# Mutating an antibody Fv against the sulfurtransferase TusA

The target was the sulfurtransferase TusA from Hyphomicrobiales: MTDAPPVLDLSGLKCPLPVLRTRKALRGLEPGAQLTVLCTDPVSVIDIPHLVTQEGDRLVSQGRDEGVFRFTIEKGGA

The starting design was an antibody Fv, numbered here sequentially along each chain: VH: QVQLVQSGGGVVQPGRSLKLSCLASGYTFTSYPMNWVKQRPGRGLEWIGRINPKYLIIHYNQDFKDRFTISRDKSKNTLYLQMNSLRPEDTAVYYCARSDHDGFLDWGQGTLVTVSS VL: DIQMTQSPSTLSASVGDRVTITCKASENIDDDVSWYQQKPGKAPKLLIYGASTLQTGVPSRFSGSGSGTDFTLTISSLQPDDFATYYCGQLLLIPHTFGQGTKVEVK

This is the structural model for those sequences.
Amino acid sequence: MTDAPPVLDLSGLKCPLPVLRTRKALRGLEPGAQLTVLCTDPVSVIDIPHLVTQEGDRLVSQGRDEGVFRFTIEKGGA
Amino acid sequence: QVQLVQSGGGVVQPGRSLKLSCLASGYTFTSYPMNWVKQRPGRGLEWIGRINPKYLIIHYNQDFKDRFTISRDKSKNTLYLQMNSLRPEDTAVYYCARSDHDGFLDWGQGTLVTVSS
Amino acid sequence: DIQMTQSPSTLSASVGDRVTITCKASENIDDDVSWYQQKPGKAPKLLIYGASTLQTGVPSRFSGSGSGTDFTLTISSLQPDDFATYYCGQLLLIPHTFGQGTKVEVK
Repeated sequence: MTDAPPVLDLSGLKCPLPVLRTRKALRGLEPGAQLTVLCTDPVSVIDIPHLVTQEGDRLVSQGRDEGVFRFTIEKGGA
Repeated sequence: QVQLVQSGGGVVQPGRSLKLSCLASGYTFTSYPMNWVKQRPGRGLEWIGRINPKYLIIHYNQDFKDRFTISRDKSKNTLYLQMNSLRPEDTAVYYCARSDHDGFLDWGQGTLVTVSS
Repeated sequence: DIQMTQSPSTLSASVGDRVTITCKASENIDDDVSWYQQKPGKAPKLLIYGASTLQTGVPSRFSGSGSGTDFTLTISSLQPDDFATYYCGQLLLIPHTFGQGTKVEVK
């Protein structure tokens, strides 16, 4: 755990692409691994947390800065 | 036609600084991320970092984060790479590249930087 | 970080040969691999993205395949213009990474 989580930068993408790309990335992770996702589509504030719940993963944190939404997600167990 | 025209390279002594430029044309500059890529002579490609010119989201390869700074001037459609505390291992061709989420779509012609005492 | 490992490092071939270059990702990246061609003194050129989609203007003798961690670039019948160095790359995650390159040279 010496490295920052990898970043999936989805800035500029609009629904449904942020969810589709995030789902793809999460399914490639080992349990306990973390991923930071950046989005600019406002719908992502609802859709990304919903996806995290659907996948059985954990939303570690989320934030917003000047139109950029940030989500840190931890891959759950199988 | 997309064009990325690079400038600012040259021969410099170790410890000095250099600023590289990449002038973009033929597309809407703020619609695509821009990247810097290093290639040492006879070696492979190494990604330095990227900037989204619209949102000012900047990401760096950790190996370069402490000495290299990426910036842009939207009014001039120009991407920059500020290189500080240059070392002999920084001797390389530096490419700017336009990307989307699938790949590096267009590349500049490359700028040679030689760091030599 | 996602490490991309290419093999072979160097490949000797003749015009007309079928050439296969492989790229392995350290993590599952689904189909988010791209392939680049670079000739001496020139910038890289995008050939294939999404593992198998040819970029506009790329000859049909080039093809890509693979999913997950294992990817292949194939040149069905090598032409003189195809002697070059080839790189795989991924832009799925930050930091973006490339394979070490495969030089295809005259036998």

All structures and binding outcomes were computed, and none was measured.

In heavy-chain CDR-H2, Arg50 and His59 held target Asp9, Asn52 hydrogen-bonded to Ser11, Tyr55 lay against Ser11 and Thr40, and Ile57 touched Val68. In CDR-H3, His101 rested on target Leu10 and Leu13, while Asp102 paired with Arg21 on a helix.

Light-chain Asp30, Asp31 and Asp32 in CDR-L1 formed salt bridges with Lys24 on that helix. In CDR-L3, Leu93 and Ile94 met the target strand at Leu8 and Val7, with Ile94 bonding backbone to backbone. Each variant was compared with the baseline, the best design up to that point.

## Heavy-chain Leu104 and light-chain Asn30

Leucine in place of heavy-chain Phe104, with asparagine in place of light-chain Asp30, gave a better predicted binder. Neither residue at 104 made lasting target contact. Asn30 stayed against target Lys24 but traded the salt bridge for a backbone hydrogen bond, which its amide can donate and a carboxylate cannot. That may explain the gain, although the mutations were not separated. Both entered the baseline.

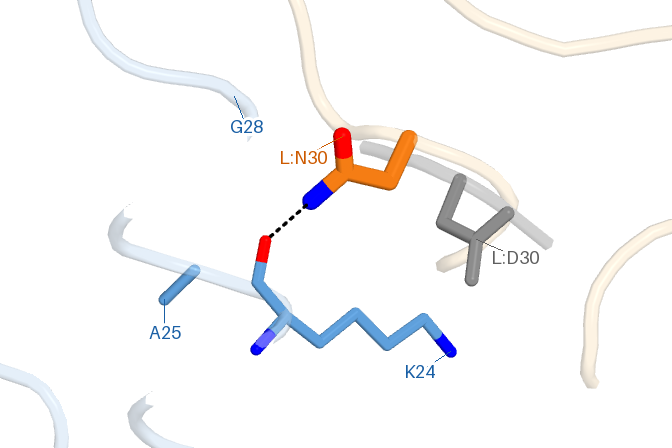
Asparagine in place of light-chain Asp30 near target Lys24, Ala25 and Gly28, with the old side chain gray, the new one orange and target residues blue. Here and below, any dashes link polar atoms that lie close in one sampled model; only those that persist from model to model count as bonds in the text.

## Heavy-chain Leu102 and light-chain Arg31

With leucine in place of heavy-chain Asp102 and arginine in place of light-chain Asp31, predicted affinity fell sharply. The aspartates had paired with target Arg21 and Lys24, respectively. The variant could not be placed reliably, but removing two acids and adding a positive charge probably suited this basic helix poorly.

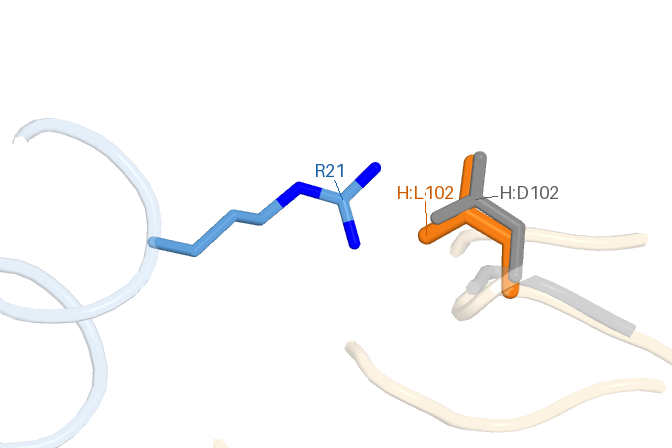
Leucine in place of heavy-chain Asp102 near target Arg21, overlaid on the earlier pose.

## Heavy-chain His55 and light-chain Trp92

The variant with histidine in place of heavy-chain Tyr55 and tryptophan in place of light-chain Leu92 had lower predicted affinity. His55 kept the contact with target Thr40. Leu92 had only grazed target Val7 and Leu8, whereas Trp92 lay against Leu8, Lys24 and Ala25. The contacts did not explain the loss.

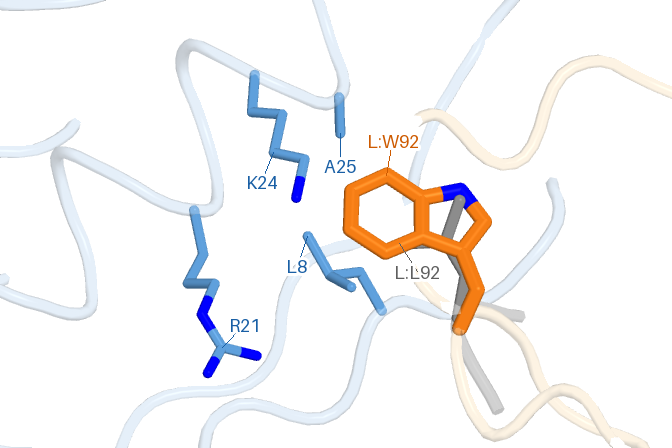
Tryptophan in place of light-chain Leu92 among target Leu8, Arg21, Lys24 and Ala25.

## Heavy-chain His52

With histidine in place of heavy-chain Asn52, the complex was predicted to form more readily. A hydrogen bond to target Ser11 gave way to packing against it, suggesting that a flat ring fitted this loop better than a small amide. His52 joined the baseline.

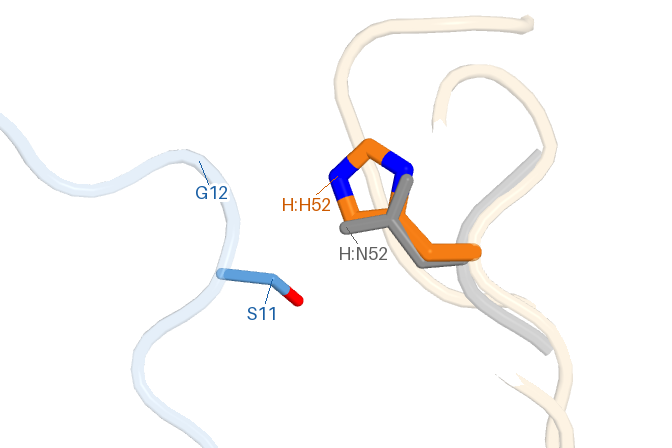
Histidine in place of heavy-chain Asn52 beside target Ser11 and Gly12.

## Heavy-chain Thr55 and Arg57

Threonine in place of heavy-chain Tyr55, with arginine in place of heavy-chain Ile57, greatly weakened the modelled hold. The original residues had covered target Thr40 and Val68, and no dependable pose emerged without them. Losing the ring or bringing charge to a nonpolar contact could have been responsible.

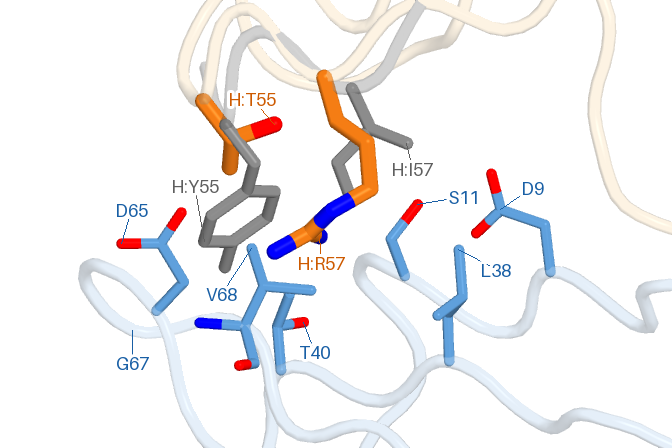
Threonine and arginine in place of heavy-chain Tyr55 and Ile57, overlaid on the earlier pose near target Leu38, Thr40 and Val68.

## Heavy-chain Ser101

For serine in place of heavy-chain His101, the prediction was worse binding. Histidine had bonded to the backbone of target Asp9 and covered Leu10 and Leu13. Serine instead hydrogen-bonded to target Arg21, which lost its salt bridge with heavy-chain Asp102. The small hydroxyl apparently could not replace a ring that both packed and bonded.

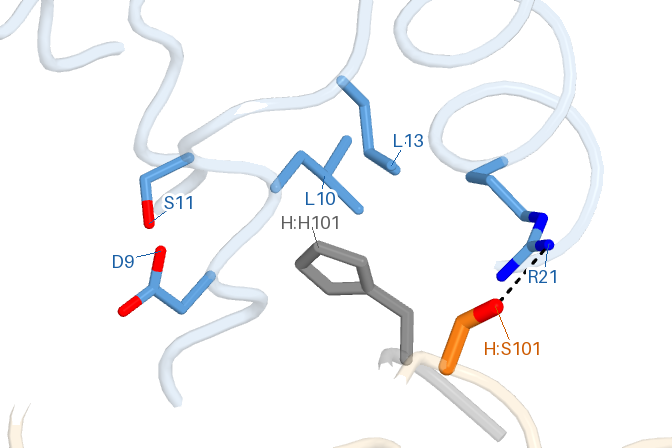
Serine in place of heavy-chain His101 near target Asp9, Leu10, Leu13 and Arg21.

## Heavy-chain Asn52 and Phe55

Asparagine in place of heavy-chain His52, with phenylalanine in place of heavy-chain Tyr55, made a much worse predicted binder. Asn52 recovered its hydrogen bond to target Ser11, and Phe55 touched Ser11 and Gly12 as well as Thr40. Undoing the earlier histidine gain probably contributed, and losing the tyrosine hydroxyl may have added to the cost.

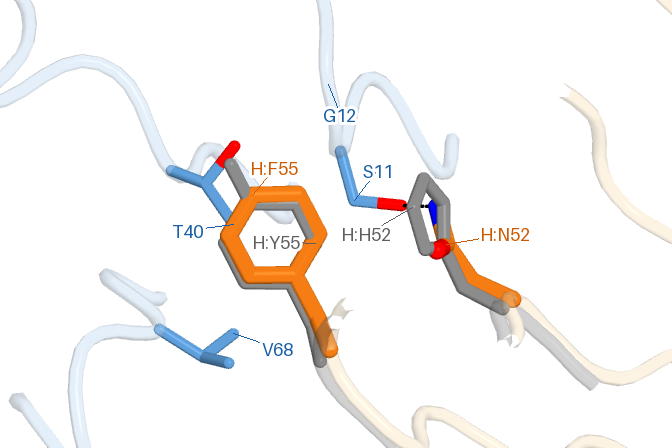
Asparagine and phenylalanine in place of heavy-chain His52 and Tyr55 near target Ser11, Gly12 and Thr40.

## Heavy-chain Phe57

After phenylalanine was put in place of heavy-chain Ile57, computed affinity dropped steeply. Isoleucine had rested on target Val68, while the variant had no trustworthy pose. Both side chains are hydrophobic, so the ring's size or shape was the likely problem.

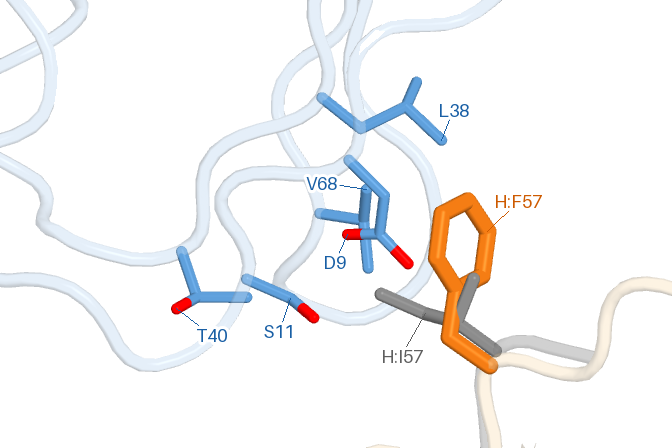
Phenylalanine in place of heavy-chain Ile57 near target Leu38, Thr40 and Val68.

## Heavy-chain Gln52

With glutamine in place of heavy-chain His52, predicted affinity was far lower. Glutamine scarcely reached target Ser11, where histidine had packed, although heavy-chain Arg50 gained a bond to the target Asp9 backbone. Both amides tried at 52 thus trailed histidine, supporting a role for its ring.

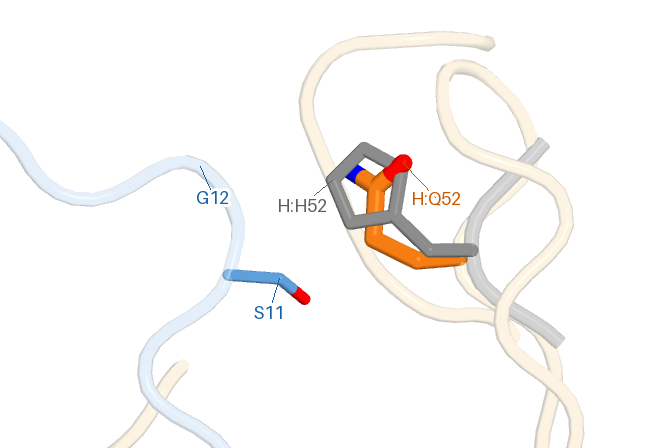
Glutamine in place of heavy-chain His52 beside target Ser11 and Gly12.

## Heavy-chain Gly54 and light-chain Asp30

Given glycine in place of heavy-chain Lys54 and aspartate in place of light-chain Asn30, the complex was expected to form less readily. Position 54 had no persistent contact either way. Asp30 still touched target Lys24 but lost the backbone bond, and light-chain Asn28 lost its bond to the target Gly28 backbone. This again pointed toward asparagine at 30, though glycine could also have loosened CDR-H2.

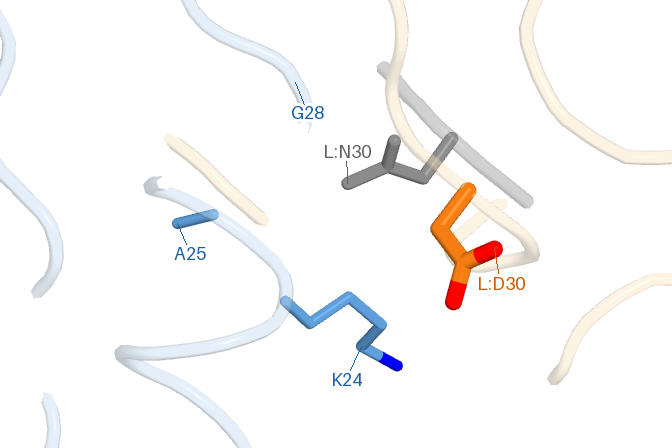
Aspartate in place of light-chain Asn30 near target Lys24, Ala25 and Gly28.

## Heavy-chain Asn50 and light-chain Arg93

With asparagine in place of heavy-chain Arg50 and arginine in place of light-chain Leu93, the predicted grip was far weaker. Arg50 had formed a salt bridge with target Asp9, and Leu93 had covered target Pro6 and Leu8. The new pose was uncertain, but losing an ion pair and putting charge on a hydrophobic patch were both plausible causes.

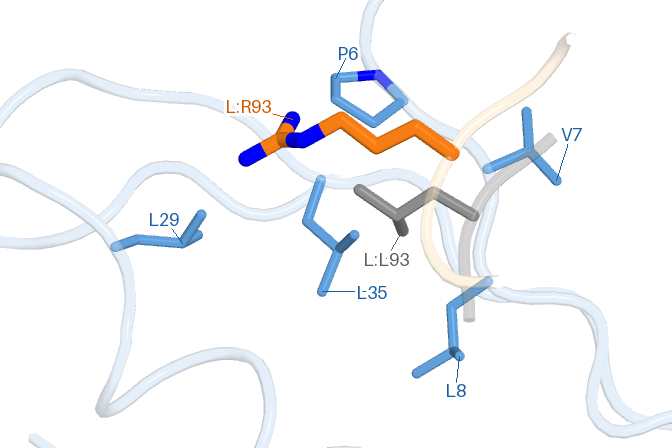
Arginine in place of light-chain Leu93 near target Pro6, Val7, Leu8 and Leu35.

## Heavy-chain Ile55 and Lys59

Isoleucine in place of heavy-chain Tyr55, with lysine in place of heavy-chain His59, was predicted to bind much worse. Tyr55 had touched target Thr40, while His59 had packed against and hydrogen-bonded to target Asp9. No convincing pose resulted. Lysine offered a complementary charge, but perhaps the shape of one or both rings mattered more.

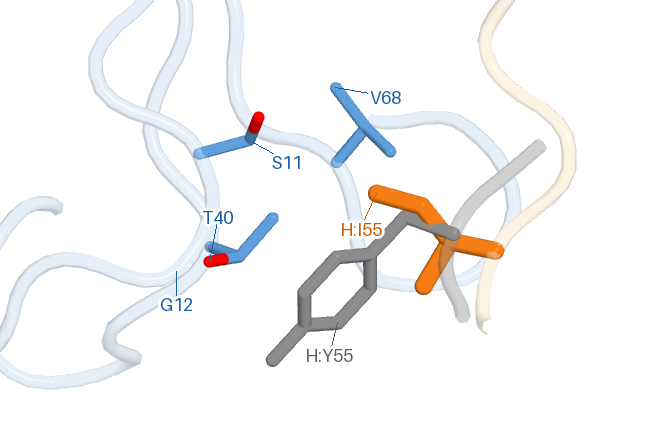
Isoleucine in place of heavy-chain Tyr55, overlaid on the earlier pose near target Ser11, Gly12 and Thr40.

## Light-chain Pro31 and Val93

Proline in place of light-chain Asp31, with valine in place of light-chain Leu93, brought a large loss in modelled affinity. The salt bridge from 31 to target Lys24 vanished, as did the bond from light-chain Asn28 to target Gly28. Val93 kept target Pro6 but exchanged Leu8 for Val7, while light-chain Leu92 took up Leu8. Proline may have distorted CDR-L1 besides removing a charge, though valine could share the blame.

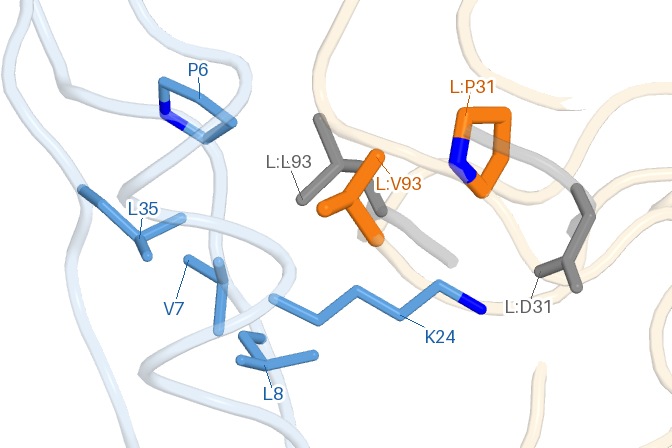
Proline and valine in place of light-chain Asp31 and Leu93 near target Pro6, Val7, Leu8 and Lys24.

## Heavy-chain Leu57 and Val105

For leucine in place of heavy-chain Ile57 and valine in place of heavy-chain Leu105, computed affinity was higher. The contact at 57 moved from target Val68 to Leu38, and heavy-chain Arg50 gained a bond to the target Asp9 backbone. Position 105 had no sustained contact before or after. Leucine's branching may have fitted better, but an indirect effect of Val105 remained possible. Both entered the baseline.

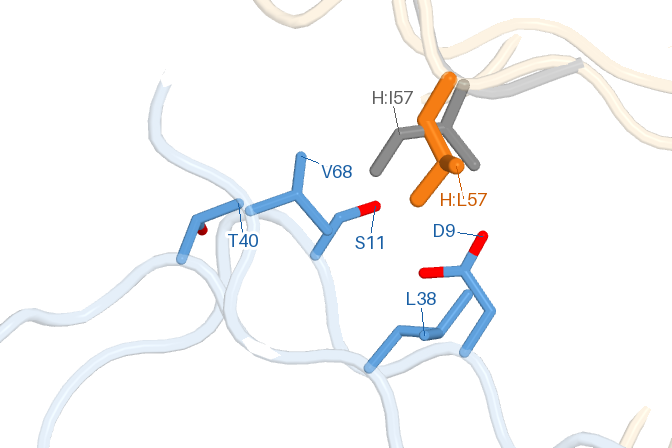
Leucine in place of heavy-chain Ile57 near target Asp9, Leu38 and Val68.

## Heavy-chain Glu99 and light-chain Gly92

With glutamate in place of heavy-chain Ser99 and glycine in place of light-chain Leu92, the complex was predicted to form less readily. Position 99 stayed without steady contact, and 92 still only brushed target Val7 and Leu8. Elsewhere, heavy-chain Tyr55 gained contact with target Ser11 and Gly12, and heavy-chain Leu57 with Asp9. However, heavy-chain Arg50 lost its backbone bond to Asp9 and heavy-chain His59 its packing there, suggesting an indirect cost.

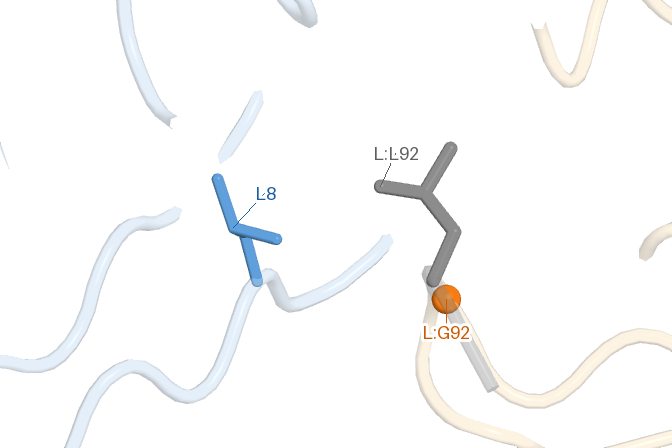
Glycine in place of light-chain Leu92 beside target Leu8.

## Heavy-chain Trp57 and light-chain Met92

Tryptophan in place of heavy-chain Leu57, with methionine in place of light-chain Leu92, left the predicted hold much weaker. Leu57 had met target Leu38, whereas Leu92 had hardly touched the target. The variant lacked a reliable pose. Crowding at 57 would agree with the phenylalanine result, although methionine was not tested alone.

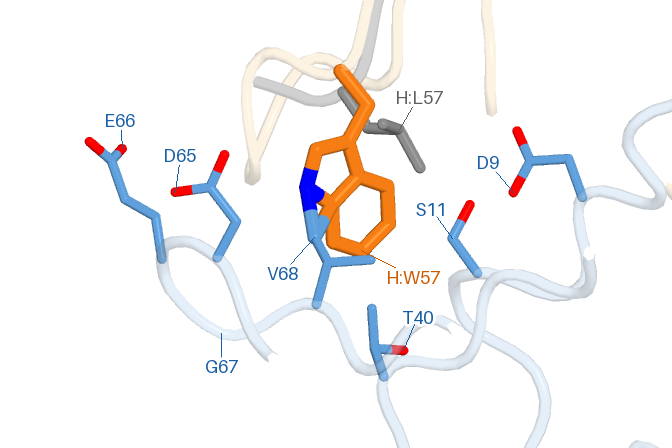
Tryptophan in place of heavy-chain Leu57 near target Asp9, Thr40 and Val68.

## The final design and what TusA asks of a binder

The best design carried heavy-chain His52, Leu57, Leu104 and Val105 with light-chain Asn30: VH: QVQLVQSGGGVVQPGRSLKLSCLASGYTFTSYPMNWVKQRPGRGLEWIGRIHPKYLLIHYNQDFKDRFTISRDKSKNTLYLQMNSLRPEDTAVYYCARSDHDGLVDWGQGTLVTVSS VL: DIQMTQSPSTLSASVGDRVTITCKASENINDDVSWYQQKPGKAPKLLIYGASTLQTGVPSRFSGSGSGTDFTLTISSLQPDDFATYYCGQLLLIPHTFGQGTKVEVK

It was predicted to bind far better than the start, with a confidently modelled interface.

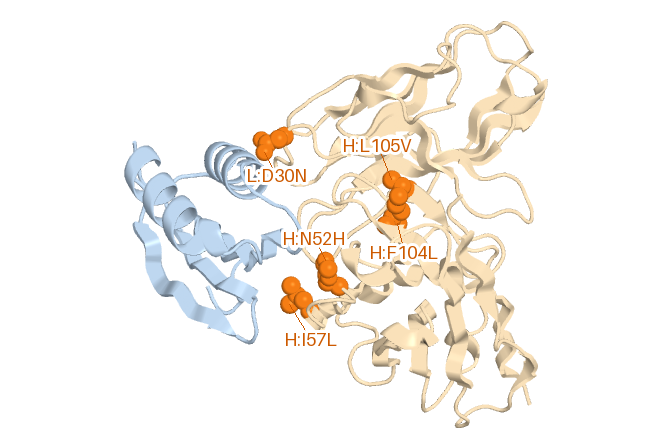
The final complex, with the target pale blue, the binder pale orange and side chains differing from the start as orange spheres.

On the heavy chain, the predictions favored Arg50 and His59 around target Asp9, histidine at 52 against Ser11, tyrosine at 55 on Thr40, and a medium aliphatic side chain at 57 near Leu38. His101 supplied both backbone bonds and packing along the target loop, while acidic Asp102 met Arg21.

On the light chain, they favored amides at 28 and 30 for the helix backbone, an acid at 31 for target Lys24, and hydrophobic Leu93 and Ile94 along target Pro6 to Leu8.

The clearest things to avoid, each tested alone, were phenylalanine at heavy-chain 57, amides at heavy-chain 52 and serine at heavy-chain 101. Paired mutations also argued, less directly, against removing the charge partners of target Asp9, Arg21 and Lys24, putting arginine on nonpolar patches, or replacing heavy-chain Tyr55 or light-chain Leu92.